The site on this DinB family protein from Alteromonadaceae posed a problem of mixed chemistry. Its helices displayed leucines and an isoleucine among glutamates, lysines and glutamines, so a binder had to cover hydrocarbon while leaving the neighbouring polar groups either water or a suitable partner. The candidate was a 68-residue minibinder that met the site with two helices. All structures here were computer models, and the effects on binding were predicted from them rather than measured.

Target sequence: MFNNVIALEGQLETVQQAKDFLLGLSAENYQVVIKPHFASSAGAHMRHILDHYLALKDGLTPGFINYNKRNRYSNVESCPQTALLQWQEVEKWLIEVSLLDADTPLIVVCEASVNKTQNTQTKSTLARELVFVSSHAVHHFSLLAVINSLLGNKDEINFGIAPSTATYVRQQA

Starting binder: NLAKLKREIKKILALIRKAKRMLPKAEADGSPEDKKAAEELRKIIIELVRRLVKVVEQKFEEESRAEQ

The predicted pose of the binder on its target:
């Protein structure tokens, strides 16, 4: 029984953290890669997180999830407004799936980048996969917090006057 | 008002949590009365979920306006 309860409130709190981050960041800073310290922008992290939610969503009906699936036509990485719209759709979807049985069976394909003829399949449940994608998101939020701190710390003066991380990075180059 | 919408979301979430907690008790002995009570509780949960989606949509609209 306790493992069968979808923790909707916690799931929505995770979504709100992503939305709050996106609402507090300029479109320019969203795309900045702070080299050499980071390999990826905040936008790349958001796309990666959202791809996991979409893989779970798309896998729910067939009961089969491939977290290596990528959304090829999304502007999520380059556009924070696109990411916000996608998080709104994820939020609505999370509310709706809370009506489903937490123990709904799912199969997860693990492609460990080794042999494509031998994919590992793992049995799971809706509740377990919801915890996985939200925990994965929170892990990336820790990285985003570091990125945001570096942008805020270095842009403290600029933040009140329309600062730009791309401009700041170019000035250091 | 964004603060009002956030408070309403918290209230609806609390009601959904309470209703879901009550559902196993309503199903416990399988009597016709308990079965009917469980069906009504499921309808309440569905309506609360539908209400929550609407309030979440309203919150998103307010957040989008505030950013402009």
């Amino acid at each position: 029984m306790f493992n069968n309860v979808i923790a909707l409130e916690g799931q929505l709190e995770t979504v709100q953290q992503a939305k709050d981050f996106l609402l507090g960041l300029s479109a320019e800073n969203y795309q900045v890669v702070i080299k050499p310290h980071f390999a990826s922008s905040a936008g790349a992290h958001m796309r990666h997180i959202l791809d996991h939610y979409l893989a779970l969503k798309d896998g729910l009906t067939p009961g089969f999830i491939n977290y290596n699936k990528r959304n090829r036509y999304s502007n999520v990485e380059s556009c924070p407004q696109t990411a916000l719209l996608q998080w709104q759709e994820v939020e609505k979807w999370l509310i709706e799936v809370s009506l489903l049985d937490a123990d709904t069976p799912l199969i997860v394909v693990c492609e460990a980048s080794v042999n494509k003829t031998q994919n590992t399949q793992t049995k799971s449940t809706l509740a377990r996969e919801l915890v996985f994608v939200s925990s994965h998101a929170v892990h990336h939020f820790s990285l985003l917090a570091v990125i945001n701190s570096l942008l805020g710390n270095k842009d403290e003066i600029n933040f009140g006057i329309a600062p730009s991380t791309a401009t700041y990075v170019r000035q250091q180059a | 008002n964004l603060a009002k919408l956030k408070r309403e979301i918290k209230k609806i979430l609390a009601l959904i949590r309470k209703a879901k907690r009550m559902l196993p008790k309503a199903e416990a002995d399988g009597s016709p009365e308990d079965k009917k009570a469980a069906e009504e509780l499921r309808k309440i949960i569905i309506e609360l979920v539908r209400r929550l989606v609407k309030v979440v949509e309203q919150k998103f609209e307010e957040e989008s306006r505030a950013e402009q």

In the starting model, the binder's first helix laid Leu13 against target Leu8, Glu9 and Leu12, with Arg17 and Lys20 supplying polar contacts. Its second helix gathered Val49, Leu52, Val53 and Val56 around target Ile95, then continued toward target Leu84 and Leu23. Each mutant was made from the working design, meaning the best binder up to that point, and compared with it.

The first mutant, p.Leu52Ala, had weaker predicted binding. Leu52, on the binder's second helix, had rested against target Ile95, and with alanine there the binder could not be placed reliably. A methyl group probably fell short of the hydrophobic surface that leucine reached, although the model was too uncertain to confirm this. Leucine stayed.

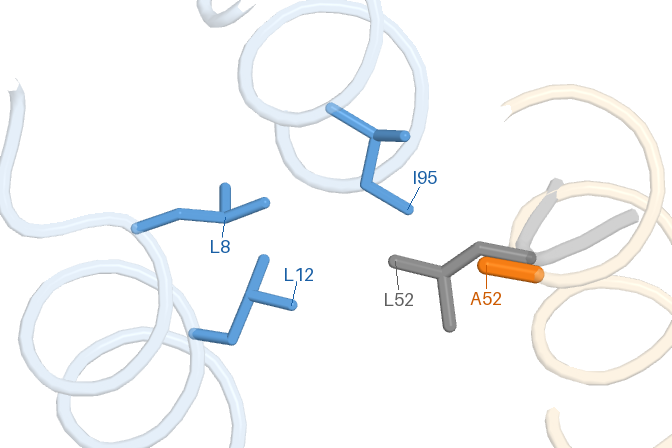
The p.Leu52Ala mutant laid onto the earlier design's pose, with the old side chain in gray, the new one in orange, and target Leu8, Leu12 and Ile95 in blue. Only one of the repeated predictions is pictured each time, with dashes for its possible hydrogen bonds; the description keeps to bonds found in a majority of the models.

With p.Pro24Ile and p.Val56His together, predicted affinity fell. Pro24 on the binder's first helix had made no consistent contact, whereas Val56 on the second had lain against target Glu91 and Ile95. The mutant gave no dependable arrangement of the complex. A larger, polar imidazole may have fitted poorly in the valine's place, but the two effects could not be separated, and both substitutions were dropped.

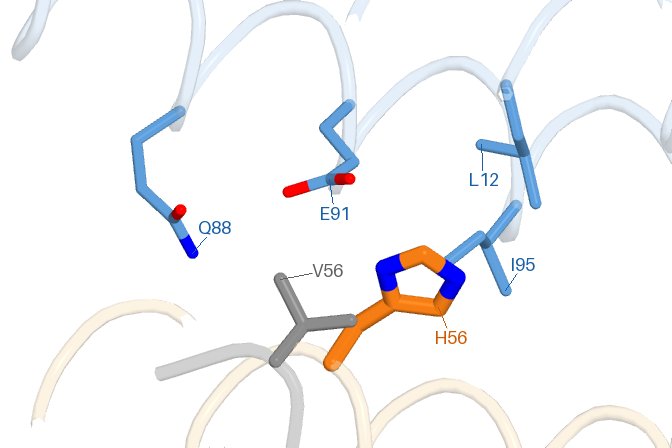
The p.Val56His substitution with target Leu12, Gln88, Glu91 and Ile95.

The substitution p.Ser64Ile made predicted binding much stronger. Near the end of the binder's second helix, serine had found no regular partner, while isoleucine reached target Leu84. Exchanging a small hydroxyl side chain for a branched hydrocarbon plausibly extended the hydrophobic contact, and may also have suited the helix better. This mutant became the working design.

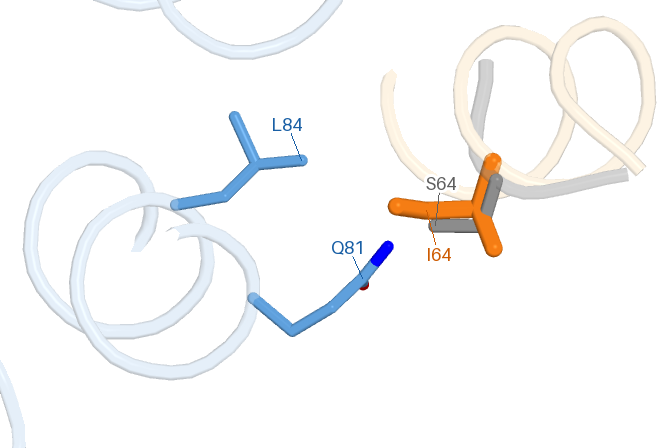
The p.Ser64Ile substitution beside target Gln81 and Leu84.

On the same helix, p.Lys59Tyr caused predicted affinity to fall sharply. Binder Lys59 had donated a hydrogen bond to target Gln16, despite lying near the like charge of target Lys19. Tyrosine removed that charge, but left the binder without a trustworthy placement. Perhaps the flexible lysine reached its partner through a space that a rigid ring could not occupy. Lysine was retained.

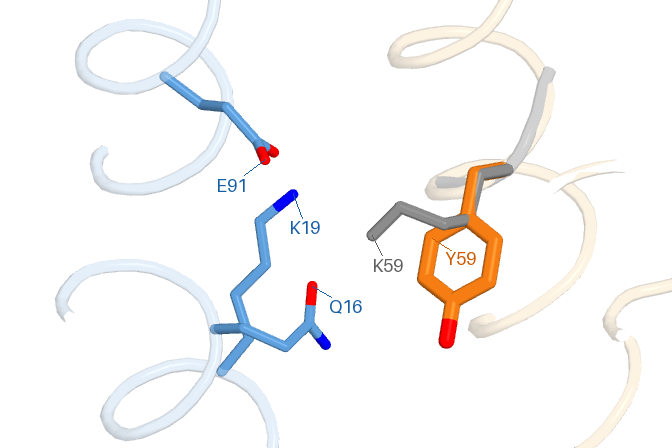
The p.Lys59Tyr mutant laid onto the earlier design's pose, with target Gln16, Lys19 and Glu91.

For p.Val56Ile, predicted binding was weaker. Isoleucine met target Glu91 and Ile95 just as valine had, so the contacts alone did not explain the loss. Its extra carbon gained no new partner and may have crowded a spot where the helices already ran close. The working design kept valine.

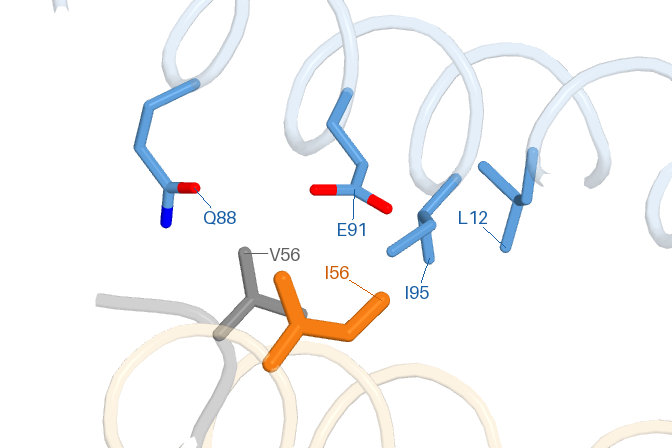
The p.Val56Ile substitution among target Leu12, Gln88, Glu91 and Ile95.

The p.Phe60Gln mutant left predicted affinity about where it was. On the second helix, the phenyl ring had covered target Leu84, Leu85 and Gln88. Glutamine gave up the leucines but stayed against Gln88, forming hydrogen bonds with it that involved the backbone, and also bonded to target Glu91.

The neighbours rearranged as well. Binder Lys59 gained a salt bridge to target Glu91, and binder Glu63 gained one to target Lys19. Glu63 also lost its hydrogen bond to target Gln16 and exchanged one nearby like charge on the target, Asp20, for another, Glu91. Polar gains apparently balanced the losses, and Phe60 remained in the binder.

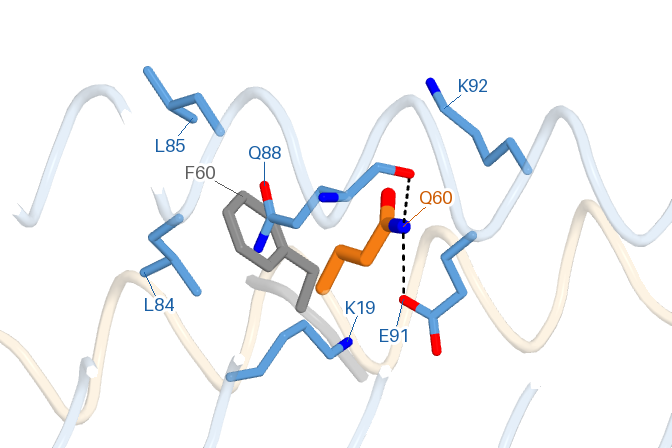
The p.Phe60Gln substitution with target Lys19, Leu84, Leu85, Gln88, Glu91 and Lys92.

Predicted affinity fell with p.Lys20Glu, a charge reversal on the first helix. Lysine had hydrogen-bonded to the backbone of target Ser98. Glutamate instead bonded to the backbone of Val5, in a target loop, and leaned on that residue, as binder Ile16 and Arg17 now did too. A carboxylate cannot donate to a backbone carbonyl as an ammonium group can, and the new loop contacts seemingly did not repay the loss. The substitution was discarded.

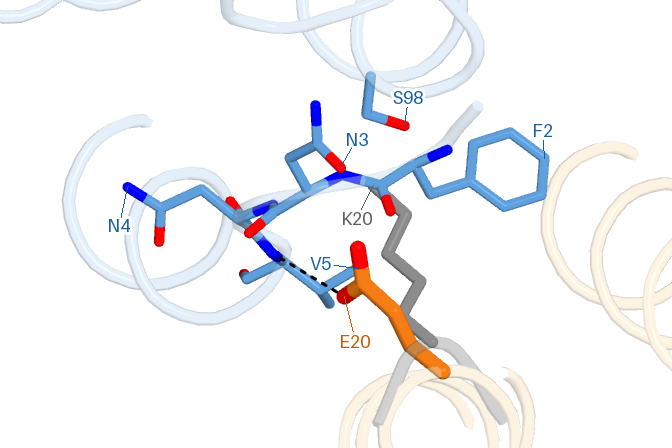
The p.Lys20Glu substitution with target Phe2, Asn3, Asn4, Val5 and Ser98.

A turn further along, p.Pro24Arg gave stronger predicted binding. Where proline had lacked a lasting contact, arginine grazed Asn3 and Val5 in the target loop. So light a touch may not have been the whole explanation. Proline has no amide hydrogen to offer a helix, and its removal could also have helped the binder's local structure. Arg24 joined Ile64 in the working design.

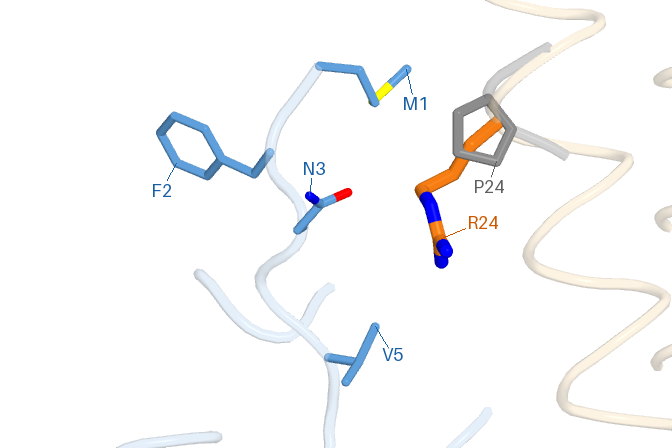
The p.Pro24Arg substitution near target Met1, Phe2, Asn3 and Val5.

With p.Val49Met, predicted binding became much weaker. Methionine on the second helix still touched target Ile95 and Leu99, as valine had, but binder Val56 lost its contact with Ile95. That change two turns away suggested that the longer side chain had propped the helix off the target. Valine was kept.

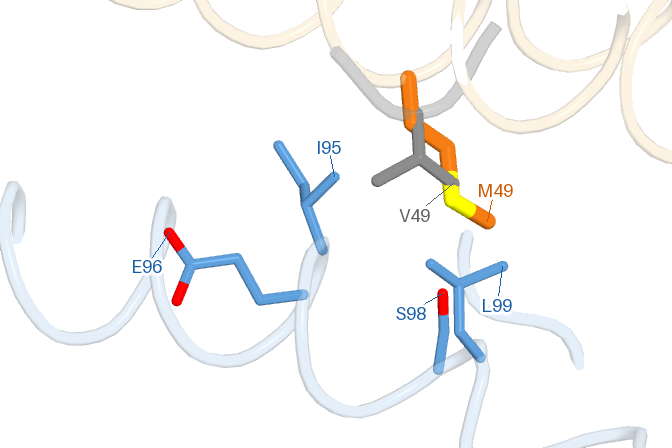
The p.Val49Met substitution with target Ile95, Glu96, Ser98 and Leu99.

When p.Val53Ile was combined with p.Glu67Ala, predicted affinity rose. Binder Ile53 preserved the valine's contacts with target Lys92 and Ile95 and extended to Glu96, plausibly because even charged side chains offer methylene groups for packing. At the end of the same binder helix, Ala67 only skimmed target Leu23, against which the glutamate had rested. Neither substitution was tested alone, so the gain belonged to the pair, and both were carried forward.

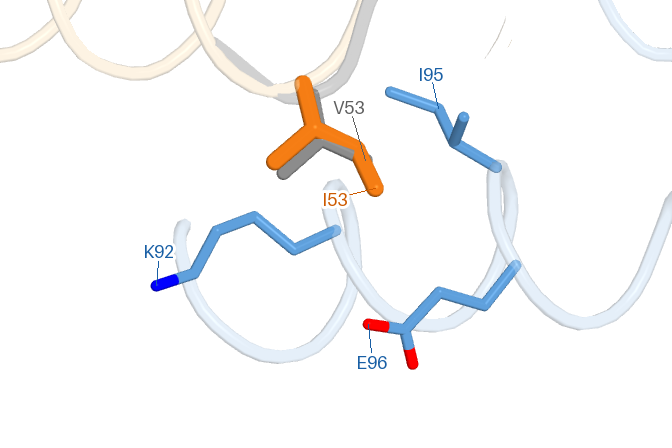
The p.Val53Ile substitution with target Lys92, Ile95 and Glu96.

Shortening a side chain through p.Ile64Val made no appreciable difference to predicted binding. In the working design as it now stood, Ile64 only brushed target Leu84, and valine did likewise. Either branched hydrocarbon seemed adequate at this edge of the interface, and isoleucine stayed.

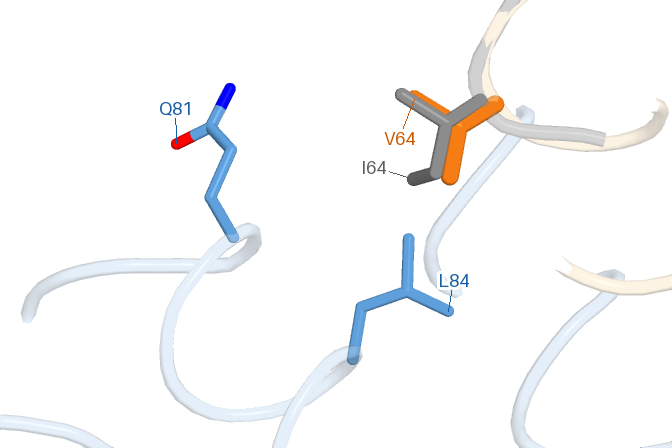
The p.Ile64Val substitution beside target Gln81 and Leu84.

Predicted affinity held roughly steady with p.Phe60Leu. By this stage the binder's phenylalanine lay against target Lys19 as well as Leu84, Leu85 and Gln88. Leucine retained Leu84 and Gln88, while the backbone of binder Val56 gained a hydrogen bond to target Gln88. The aromatic ring thus appeared dispensable, but with no advantage in replacing it, the working design was unchanged.

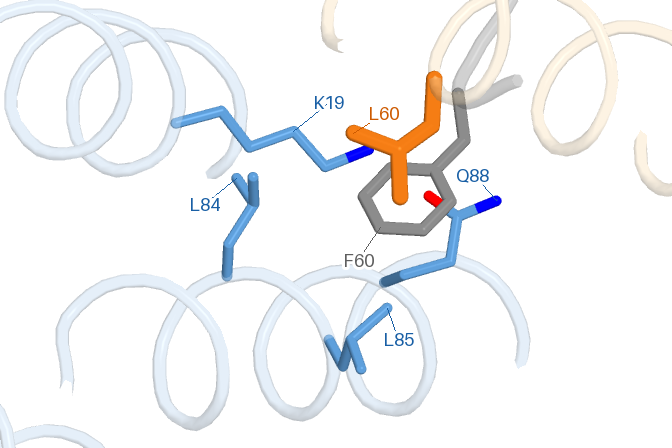
The p.Phe60Leu substitution with target Lys19, Leu84, Leu85 and Gln88.

At the same position, p.Phe60Asn yielded essentially unchanged predicted binding. Asparagine lost the ring's contacts with the target leucines, remained against Gln88, and hydrogen-bonded to target Lys19 and Glu91. Binder Glu63 also formed a salt bridge with that lysine. As with glutamine, this mixed patch seemed to accept polar bonding in exchange for hydrophobic cover. The substitution was not adopted.

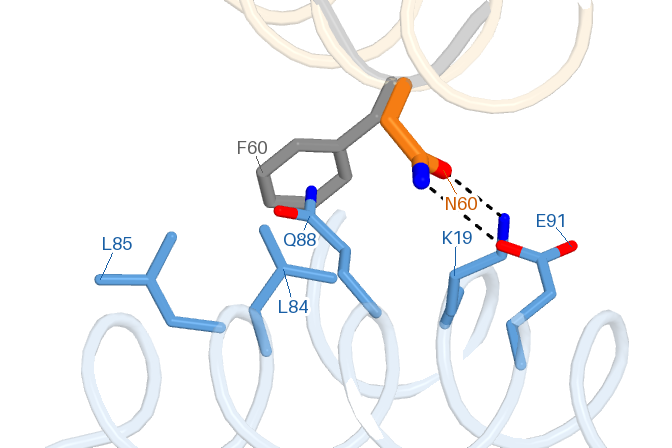
The p.Phe60Asn substitution with target Lys19, Leu84, Leu85, Gln88 and Glu91.

The p.Glu47Ile mutant had about the same predicted affinity as the working design. Neither side chain at this position on the second helix engaged the target consistently, which probably explained why so large a chemical change mattered so little. Glutamate remained.

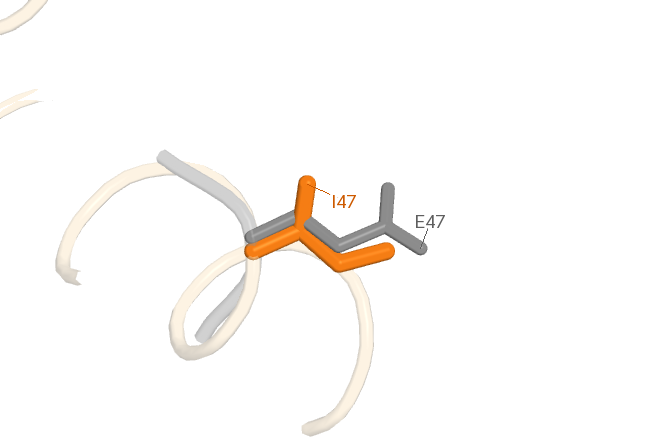
The p.Glu47Ile substitution, with no target residue near enough to be drawn.

After p.Val49Ala, predicted binding was neither clearly stronger nor clearly weaker. Alanine kept the contact with target Leu99 but no longer reached Ile95, and binder Ile53 lost touch with target Glu96. Set beside the methionine result, this suggested that position 49 tolerated lost packing more readily than added length. The working design still carried valine.

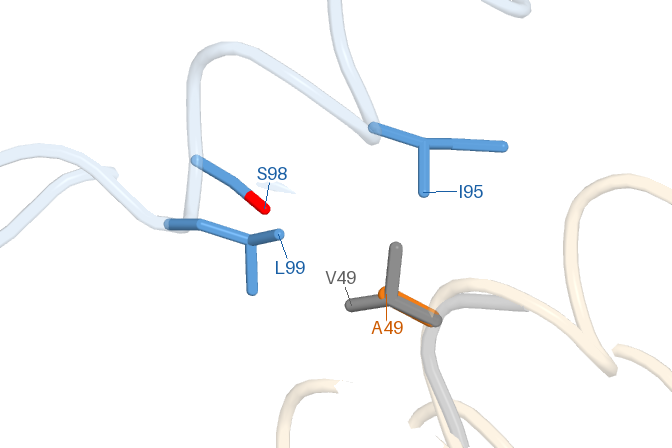
The p.Val49Ala substitution with target Ile95, Ser98 and Leu99.

With p.Val49Gln, predicted affinity fell steeply. Glutamine maintained the valine's contacts with target Ile95 and Leu99 and even added a hydrogen bond to Ser98, so the contacts gave no obvious reason. Partly burying an amide may have been costly, but nonpolar methionine had also fared badly while alanine was tolerated. Excess length was therefore the simpler inference, and the mutant was set aside.

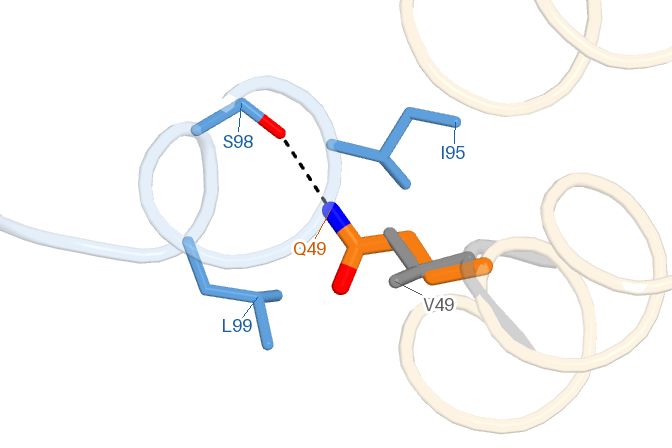
The p.Val49Gln substitution with target Ile95, Ser98 and Leu99.

Pairing p.Arg17His with p.Val56Gly left predicted binding much as before. On the binder's first helix, histidine lost the arginine's salt bridge to target Glu9 and found no stable replacement. On the second, glycine gave up the valine's packing against target Glu91 and Ile95, making only glancing contact with Gln88 and Glu91. Binder Glu57 also lost its packing and salt bridge with target Lys92. The contacts did not explain why these losses cost so little, and one substitution could have masked the other. Neither was kept.

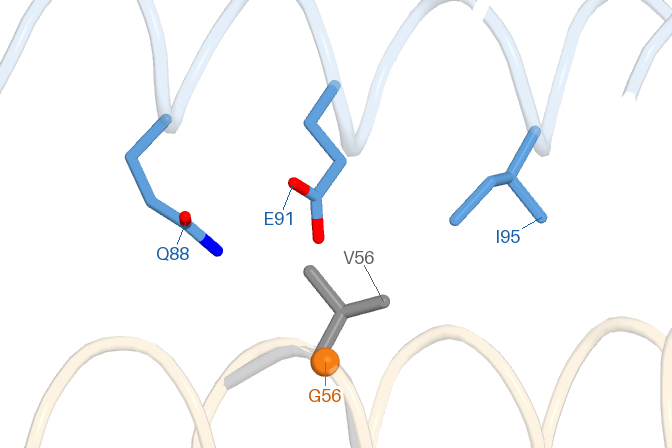
The p.Val56Gly substitution with target Gln88, Glu91 and Ile95.

The best design overall carried p.Pro24Arg, p.Val53Ile, p.Ser64Ile and p.Glu67Ala. Its predicted binding was much stronger than that of the starting binder, and its interface was modelled with confidence, with binder Arg24 resting against target Asn3.

Final binder: NLAKLKREIKKILALIRKAKRMLRKAEADGSPEDKKAAEELRKIIIELVRRLIKVVEQKFEEEIRAAQ

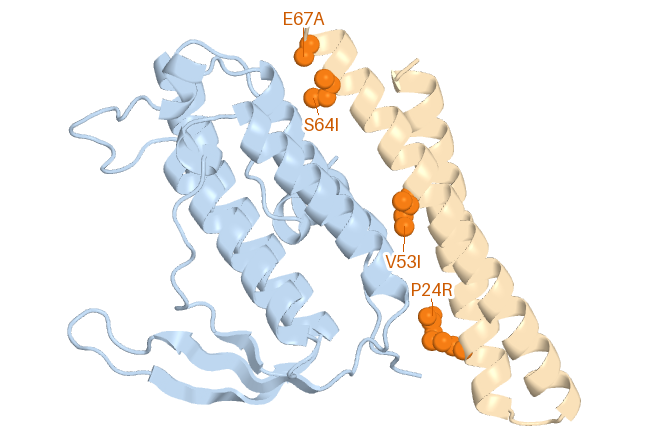
The whole final complex, with the target in pale blue, the binder in pale orange, and the side chains that differ from the start as orange spheres.

Taken together, the predictions favored closely fitted aliphatic side chains around target Ile95: leucine at binder position 52, a small residue such as valine or alanine at 49, and valine rather than isoleucine at 56. Isoleucine at 53 was favored in company with alanine at 67. Toward the ends of the interface, the models preferred isoleucine or valine at binder position 64, beside target Leu84, and arginine over proline at 24, beside the target loop. They also favored the binder's lysines at 20 and 59, which donated hydrogen bonds to the backbone of target Ser98 and to target Gln16. Binder Leu13 still covered target Leu8 and Leu12 in the final model but was never varied, while binder position 60 accepted aromatic, aliphatic and amide side chains alike.

The binder changes to avoid, on these predictions, were longer side chains at 49, added bulk at 56, truncation at 52, glutamate at 20 and tyrosine at 59. An extra hydrogen bond or a larger hydrophobic group did not by itself raise predicted affinity, which seemed to depend more on whether the side chain fitted the space available.